The target is a carbohydrate-binding protein, possibly a single domain of it: MSHYRSNYALVEFGELLADREGALDVPWATFAGDESTEQTFEVPVDGAVDGYVTVQALDVDAYGHEILVNGDPLSGFDIPPASGWQSWMDVMTGATLHEGENTIQVRRDTDSRDAFVVGTVRVNWREPVA

The starting antibody Fv, numbered sequentially along its heavy (H:) and light (L:) chains, is: VH: QVQLQESGPGLVAPSQSLSITCTVSGFSLTDFIVNWVRQPPGKGLEWLGMIYSNGYTFYNSALKSRLSISKDNSKSQVFLKMNSLHTDDTARYYCARLKTSYLDYWGQGTTLTVSS VL: DIVLTQSPASLSASVGETVTITCRASGNIKYFLAWYQQKQGKSPQLLVYYTDKLADGVPSRFSGSGSGTQYSLKINSLQPEDFGSYYCQHSKKLPWTFGGGTKLEIK

Predicted starting complex, target first:
Amino acid sequence: MSHYRSNYALVEFGELLADREGALDVPWATFAGDESTEQTFEVPVDGAVDGYVTVQALDVDAYGHEILVNGDPLSGFDIPPASGWQSWMDVMTGATLHEGENTIQVRRDTDSRDAFVVGTVRVNWREPVA
Amino acid sequence: QVQLQESGPGLVAPSQSLSITCTVSGFSLTDFIVNWVRQPPGKGLEWLGMIYSNGYTFYNSALKSRLSISKDNSKSQVFLKMNSLHTDDTARYYCARLKTSYLDYWGQGTTLTVSS
Amino acid sequence: DIVLTQSPASLSASVGETVTITCRASGNIKYFLAWYQQKQGKSPQLLVYYTDKLADGVPSRFSGSGSGTQYSLKINSLQPEDFGSYYCQHSKKLPWTFGGGTKLEIK
């Protein structure tokens, strides 16, 4: 029987997603446009399961923004609109983690006129123990 | 093809409880947020609440003490429960799918009559 | 709660006319406004979202506009299939609310 342990990675964005620079007064954030930079994180073993993300977000006004893991948008992911900073957790449905380098990216819903900052994202999973 | 279909008891007495089921097809409840909306006869629309893909719920604060929304992803069903029914709760009850910030697909609705 | 006030409550017009329905919000809803059409005995159908974006399959004779607290739905060259009730709805914050509706009758 395989045994599993919890593991995680932290990804720092600090990026403003908006249709223009200066859409929010956040001089400390890097303007990214409609899509964040594609960040990487390491998964040390094959067979990761039970993935979820926790997203730090600032000034989300609209539904429909996406988070992509290994190029795949998470199914059913949707940050609730809220003023100010929030932290939102959702399960990693529709994406698969693999051993080695994985990617993560945030995409703004371009039908909206929303502007928000993505801060730190924590990726969590369980992995087999050798 | 996206479809939503409501089913409920039709007629209930005041002070009893309501349970309405929304059965969905053409999409997964793990992918979309589902909302409940009601419409009293000859009147406008009232938003009741929603359930997120991850199971988190939000309710209309005016009705929050009497409402409960839940779902069973494996059966493709969303449930609306309402306690302590009044005659003012007589309405057509709809479930509807959220896309972006708006409701793109609605069920046909089911009529609830609250009468002694 | 944000209250949406629609006007007029009812409207009669002839095929080929142009009509405008208004929706006023009790607070700034930025651009988070949708319009729904409901034909007699049917479910609502989305016409316009984010103030001025047409939903898929909606004829271009429909158009939305507005900002802040004042919004409008315009129907150019009315067709027989356009009669029914029209509702605005905001999604700026919870609870979401609908306007009281406008019943459009064709003369």

All structures and outcomes here are predictions from a model, untested by experiment.

What does H:p.Tyr52Trp/L:p.Asp52Asn do to the starting design, our initial reference? The variant is predicted to bind far more weakly. In the reference, H:Tyr52 in CDR-H2 rests against target Asp78, Pro80 and Trp88, while L:Asp52 in CDR-L2 forms a salt bridge with target Arg113. The variant cannot be placed reliably, so crowding by the larger ring and loss of the charge pair are only possible explanations.

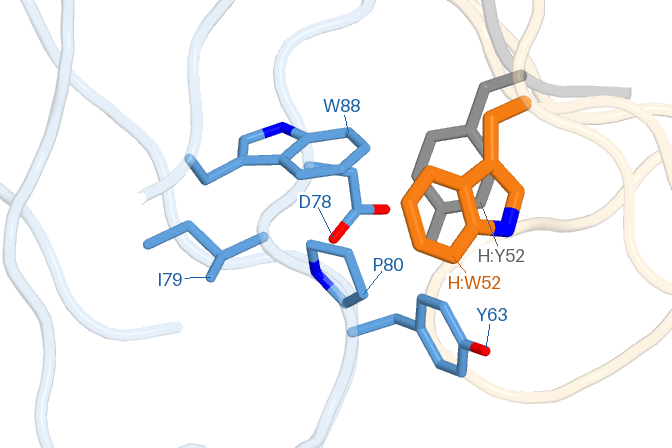
H:p.Tyr52Trp is laid onto the reference pose, with the old side chain gray, the new one orange, and target residues including Asp78, Pro80 and Trp88 blue. Here and below, any dashes link polar atoms that lie close in one sampled model; the text follows the consensus of the predictions, so the two can differ.

How do the leucines of H:p.Tyr52Leu/L:p.Phe32Leu fare? This design, too, is predicted to bind much more weakly. H:Leu52 keeps target Trp88 but loses Asp78 and Pro80, and L:Leu32 in CDR-L1 keeps target Asp61 but loses Ala62. Hydrogen bonds from H:Ser53 and H:Asn54 to the target backbone also disappear, and new contacts elsewhere apparently fail to compensate.

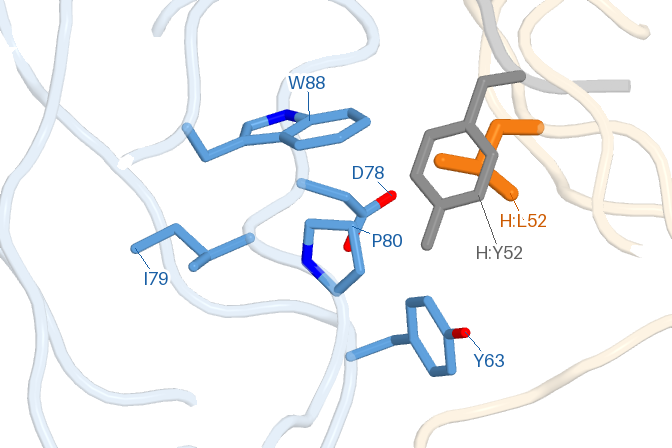
H:p.Tyr52Leu is shown with target Asp78, Pro80 and Trp88.

What happens when CDR-H3 receives H:p.Leu98Val/H:p.Ser101Pro? Predicted binding is far weaker. In the reference, H:Leu98 touches target Tyr63 and H:Ser101 hydrogen-bonds to that residue's backbone. Valine is shorter and proline lacks a hydroxyl, so either swap could loosen this hold, though there is no dependable structure to confirm it.

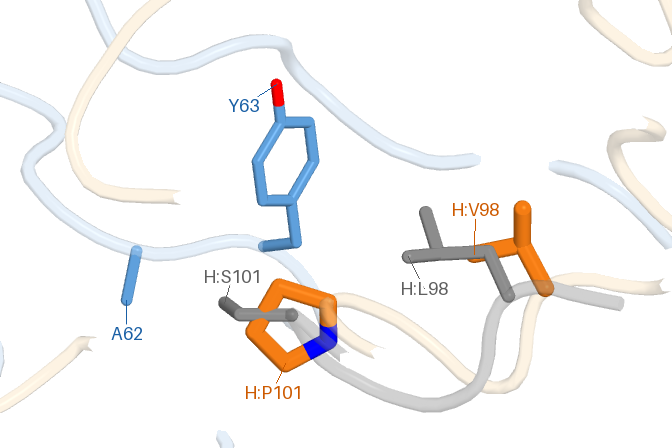
H:p.Leu98Val/H:p.Ser101Pro appears beside target Ala62 and Tyr63.

Does H:p.Asp31Glu/L:p.Tyr31Ile help or hurt? The pair is predicted to bind much more weakly, and its placement is uncertain. H:Asp31 in CDR-H1 originally hydrogen-bonds to target Ser75, and L:Tyr31 in CDR-L1 to the backbone of target Arg113 and Asp114. Glutamate may overshoot its partner, while isoleucine offers neither tyrosine's hydroxyl nor its broad ring.

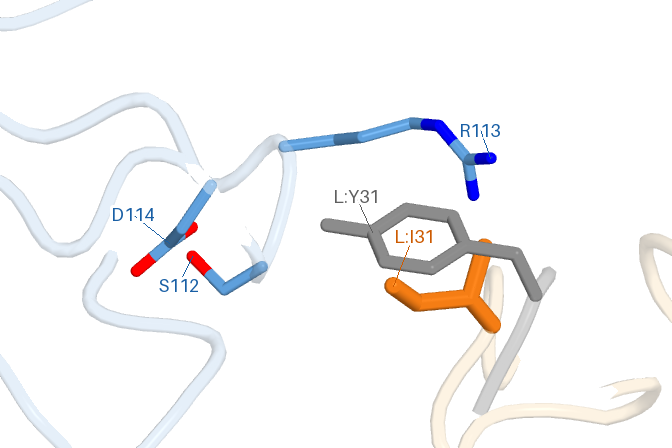
L:p.Tyr31Ile is drawn with target Ser112, Arg113 and Asp114.

What comes of H:p.Tyr52Leu/H:p.Phe58Gln, both in CDR-H2? This variant is predicted to bind more tightly and becomes the reference. H:Gln58 trades phenylalanine's contact with target Pro80 for a hydrogen bond to target Tyr63, which H:Met50 now touches too. H:Leu52 retains target Pro80 and Trp88 but not Asp78, and H:Asn54 loses its bond to the backbone of target Met89. Better engagement of Tyr63 may outweigh those losses, although neither swap is tested alone.

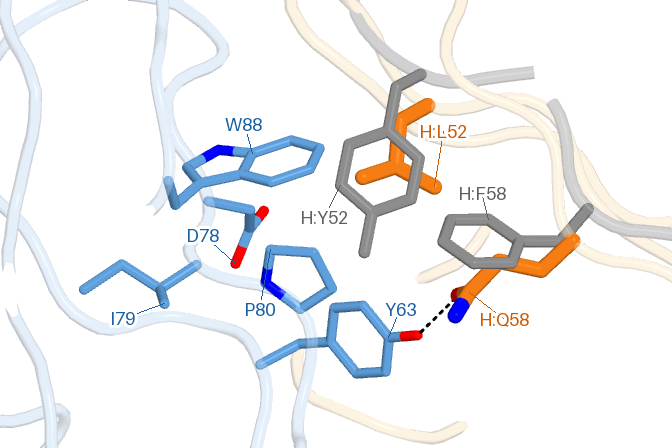
H:p.Tyr52Leu/H:p.Phe58Gln is shown near target Tyr63, Pro80 and Trp88.

With those swaps carried forward, where does H:p.Leu52Met/H:p.Leu98Phe lead? It leads to far weaker predicted binding. H:Met52 meets target Trp88 but misses Pro80. H:Phe98 still touches target Tyr63, yet that tyrosine loses its contact with H:Ile33 and its hydrogen bonds with H:Gln58 and H:Ser101. The bulkier ring may keep its own contact at its neighbours' expense.

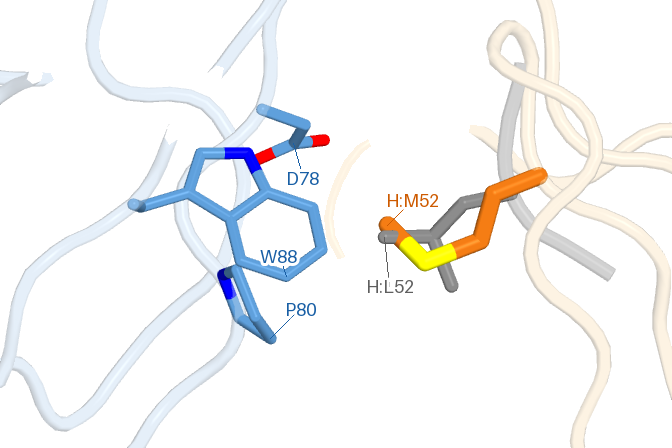
H:p.Leu52Met appears with target Asp78, Pro80 and Trp88.

How does CDR-H2 respond to H:p.Leu52Phe/H:p.Ser53Arg? The design is predicted to bind far more weakly, with no trustworthy bound arrangement. In the reference, the small H:Ser53 lies against target Gly76 and hydrogen-bonds to its backbone. Arginine may not fit so close to the main chain, but its effect cannot be separated from that of phenylalanine next door.

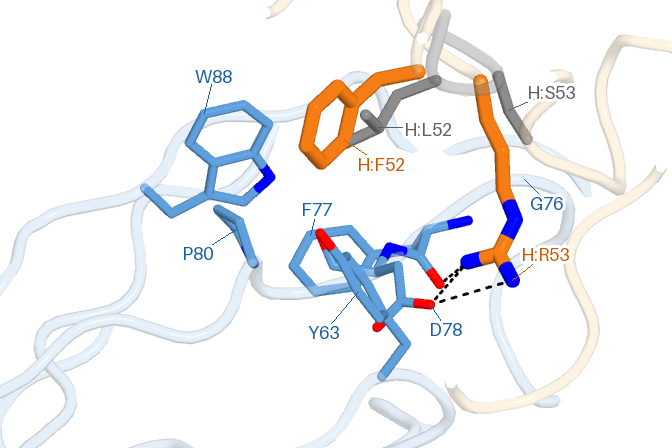
H:p.Leu52Phe/H:p.Ser53Arg is drawn near target Gly76, Asp78, Pro80 and Trp88.

What about L:p.Tyr31Trp/L:p.Phe32Leu in CDR-L1? Predicted binding tightens, and both swaps join the reference. L:Trp31 gives up tyrosine's backbone hydrogen bonds but spreads across target Ala62, Ser112, Arg113 and Asp114. L:Leu32 touches only target Asp61, while L:Tyr50 gains target Ala62 and L:Lys30 settles against Asp61. The broad indole may cover what leucine leaves open, which could explain why the same leucine fares poorly in the second trial. The gain comes despite H:Gln58 losing its hydrogen bond to target Tyr63.

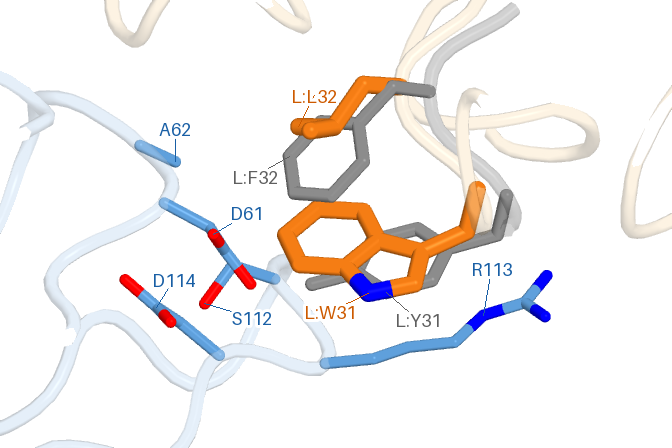
L:p.Tyr31Trp/L:p.Phe32Leu is shown with target Asp61, Ala62 and Ser112 to Asp114.

How does this acidic target surface take the positive charges of H:p.Tyr56Lys/L:p.Tyr50Arg? The variant is predicted to bind much more weakly. In the reference, H:Tyr56 in CDR-H2 leans on target Trp88, and L:Tyr50 in CDR-L2 contacts target Ala62, Asp111 and Ser112 while hydrogen-bonding to the Tyr63 backbone. The new contacts cannot be modelled reliably, but added charge seems a poor substitute for these fitted rings.

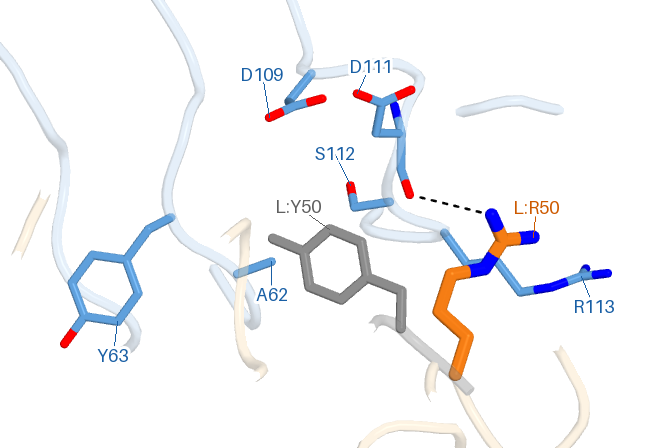
L:p.Tyr50Arg appears among target Ala62, Tyr63, Asp111 and Ser112.

What follows from H:p.Leu52Arg/L:p.Lys53Thr? Binding is predicted to be far weaker. H:Arg52 keeps target Trp88 and adds a hydrogen bond to the backbone of target Asp78. However, L:Thr53 in CDR-L2 loses lysine's contact with target Asp111, and the framework residue L:Tyr49 lets go of Asp111 as well. Releasing that aspartate may cost more than the new bond returns.

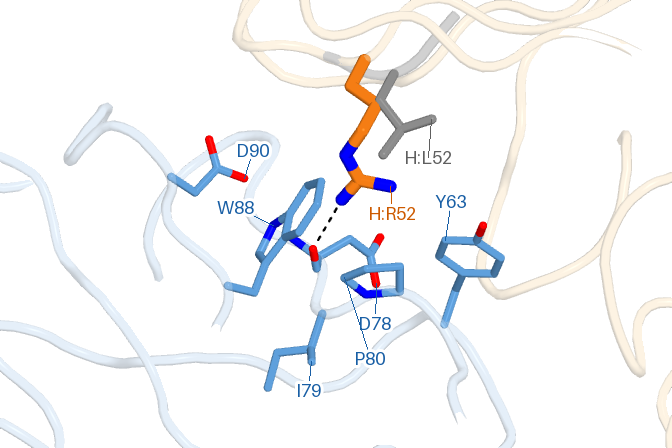
H:p.Leu52Arg is drawn beside target Asp78, Pro80 and Trp88.

Which way does H:p.Leu52Tyr/H:p.Thr100Ser move the design? It is predicted to bind more tightly, making it the new reference. Whereas leucine by now touches only target Trp88, the restored H:Tyr52 also reaches target Pro80 and Tyr63 and hydrogen-bonds to the latter. H:Ile33 regains target Asp78, though H:Met50 leaves Tyr63. Position H:100 in CDR-H3 only grazes the target with either side chain, so the clearest contact changes are around the tyrosine, but the trial does not isolate it.

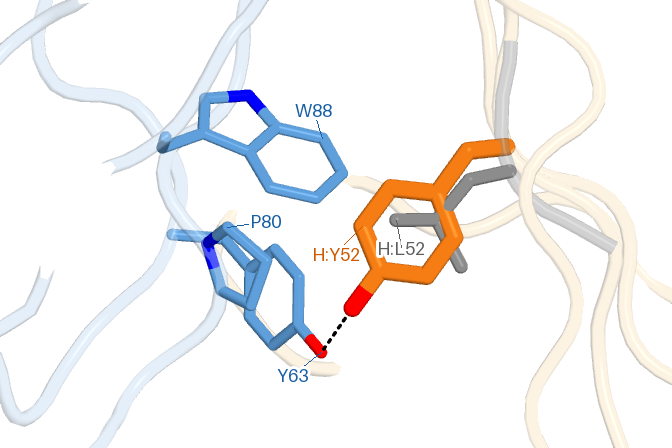
H:p.Leu52Tyr is shown with target Tyr63, Pro80 and Trp88.

What is the effect of the valines in H:p.Tyr52Val/L:p.Trp31Val? Much weaker binding is predicted, and no convincing complex emerges. A short, branched side chain probably cannot span target Tyr63, Pro80 and Trp88 as H:Tyr52 does, or link target Ala62 to the Arg113 loop as L:Trp31 does.

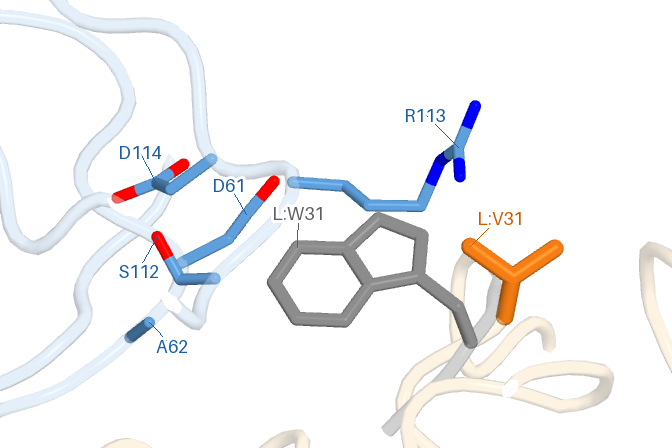
L:p.Trp31Val appears near target Ala62, Ser112, Arg113 and Asp114.

How does H:p.Tyr56Ile/L:p.Lys30Thr compare with the reference? It is predicted to bind more weakly. H:Ile56 still meets target Trp88, but L:Thr30 in CDR-L1 makes no lasting contact where lysine forms a salt bridge with target Asp61. H:Asn54 also loses target Asp90, and H:Ile33 loses target Asp78, so the cost may be shared between the chains.

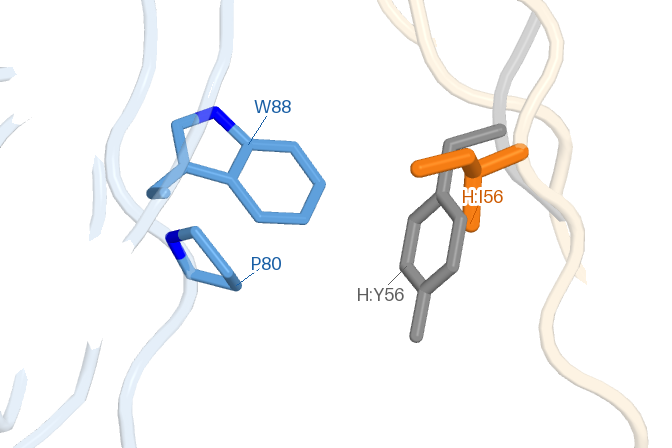
H:p.Tyr56Ile is drawn with target Pro80 and Trp88.

What if L:p.Trp31Tyr/L:p.Leu32Phe restores the original CDR-L1? The result is predicted to bind more weakly, so the reference stands. L:Tyr31 recovers its hydrogen bonds to the backbone of target Arg113 and Asp114, and L:Phe32 reaches target Ala62 again. However, positions L:31 and L:50 both lose Ala62, and L:Lys30 sits less snugly against target Asp61. The wider packing around tryptophan and leucine appears to be worth more than the recovered bonds.

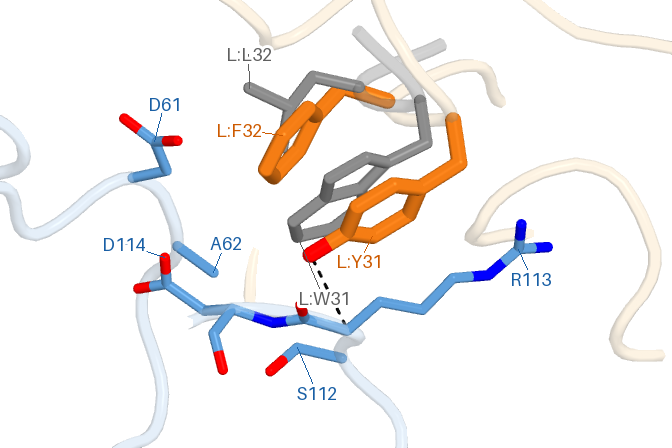
L:p.Trp31Tyr/L:p.Leu32Phe is shown beside target Asp61, Ala62, Arg113 and Asp114.

The best design overall comes from the eleventh trial. It differs from the start by H:p.Phe58Gln/H:p.Thr100Ser/L:p.Tyr31Trp/L:p.Phe32Leu, has a confidently modelled interface, and is predicted to bind far more tightly than the starting Fv.

Its sequence is: VH: QVQLQESGPGLVAPSQSLSITCTVSGFSLTDFIVNWVRQPPGKGLEWLGMIYSNGYTQYNSALKSRLSISKDNSKSQVFLKMNSLHTDDTARYYCARLKSSYLDYWGQGTTLTVSS VL: DIVLTQSPASLSASVGETVTITCRASGNIKWLLAWYQQKQGKSPQLLVYYTDKLADGVPSRFSGSGSGTQYSLKINSLQPEDFGSYYCQHSKKLPWTFGGGTKLEIK

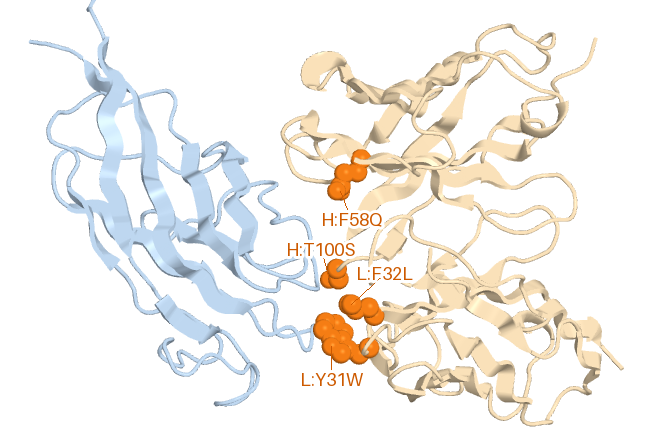
The whole final complex shows the target in pale blue, the binder in pale orange, and side chains that differ from the start as orange spheres.

For this target, the predictions favor a binder that surrounds Tyr63, here with H:Ile33, H:Tyr52, H:Leu98 and L:Trp96, while H:Ser101 hydrogen-bonds to its backbone. At H:52, leucine can serve, but tyrosine in the final setting links target Tyr63, Pro80 and Trp88, with H:Tyr56 also covering Trp88. Small polar side chains at H:53 and H:54 suit target Gly76 and Asp90. H:Gln58 and H:Ser100 belong to favored pairs, although the final contacts do not explain their value.

On the light chain, the predictions favor a broad aromatic at L:31 paired with leucine at L:32, and L:Tyr49, L:Tyr50 and L:Lys53 gathered around target Asp111. Charges look most useful where they have a definite partner, as L:Lys30 has in target Asp61 and L:Asp52 in target Arg113. Because every swap comes paired, warnings about single positions remain inferences, but the predictions argue against breaking those salt bridges, replacing the interface rings with short branched or positively charged side chains, and reshaping the close fits at H:53, H:98 and H:101.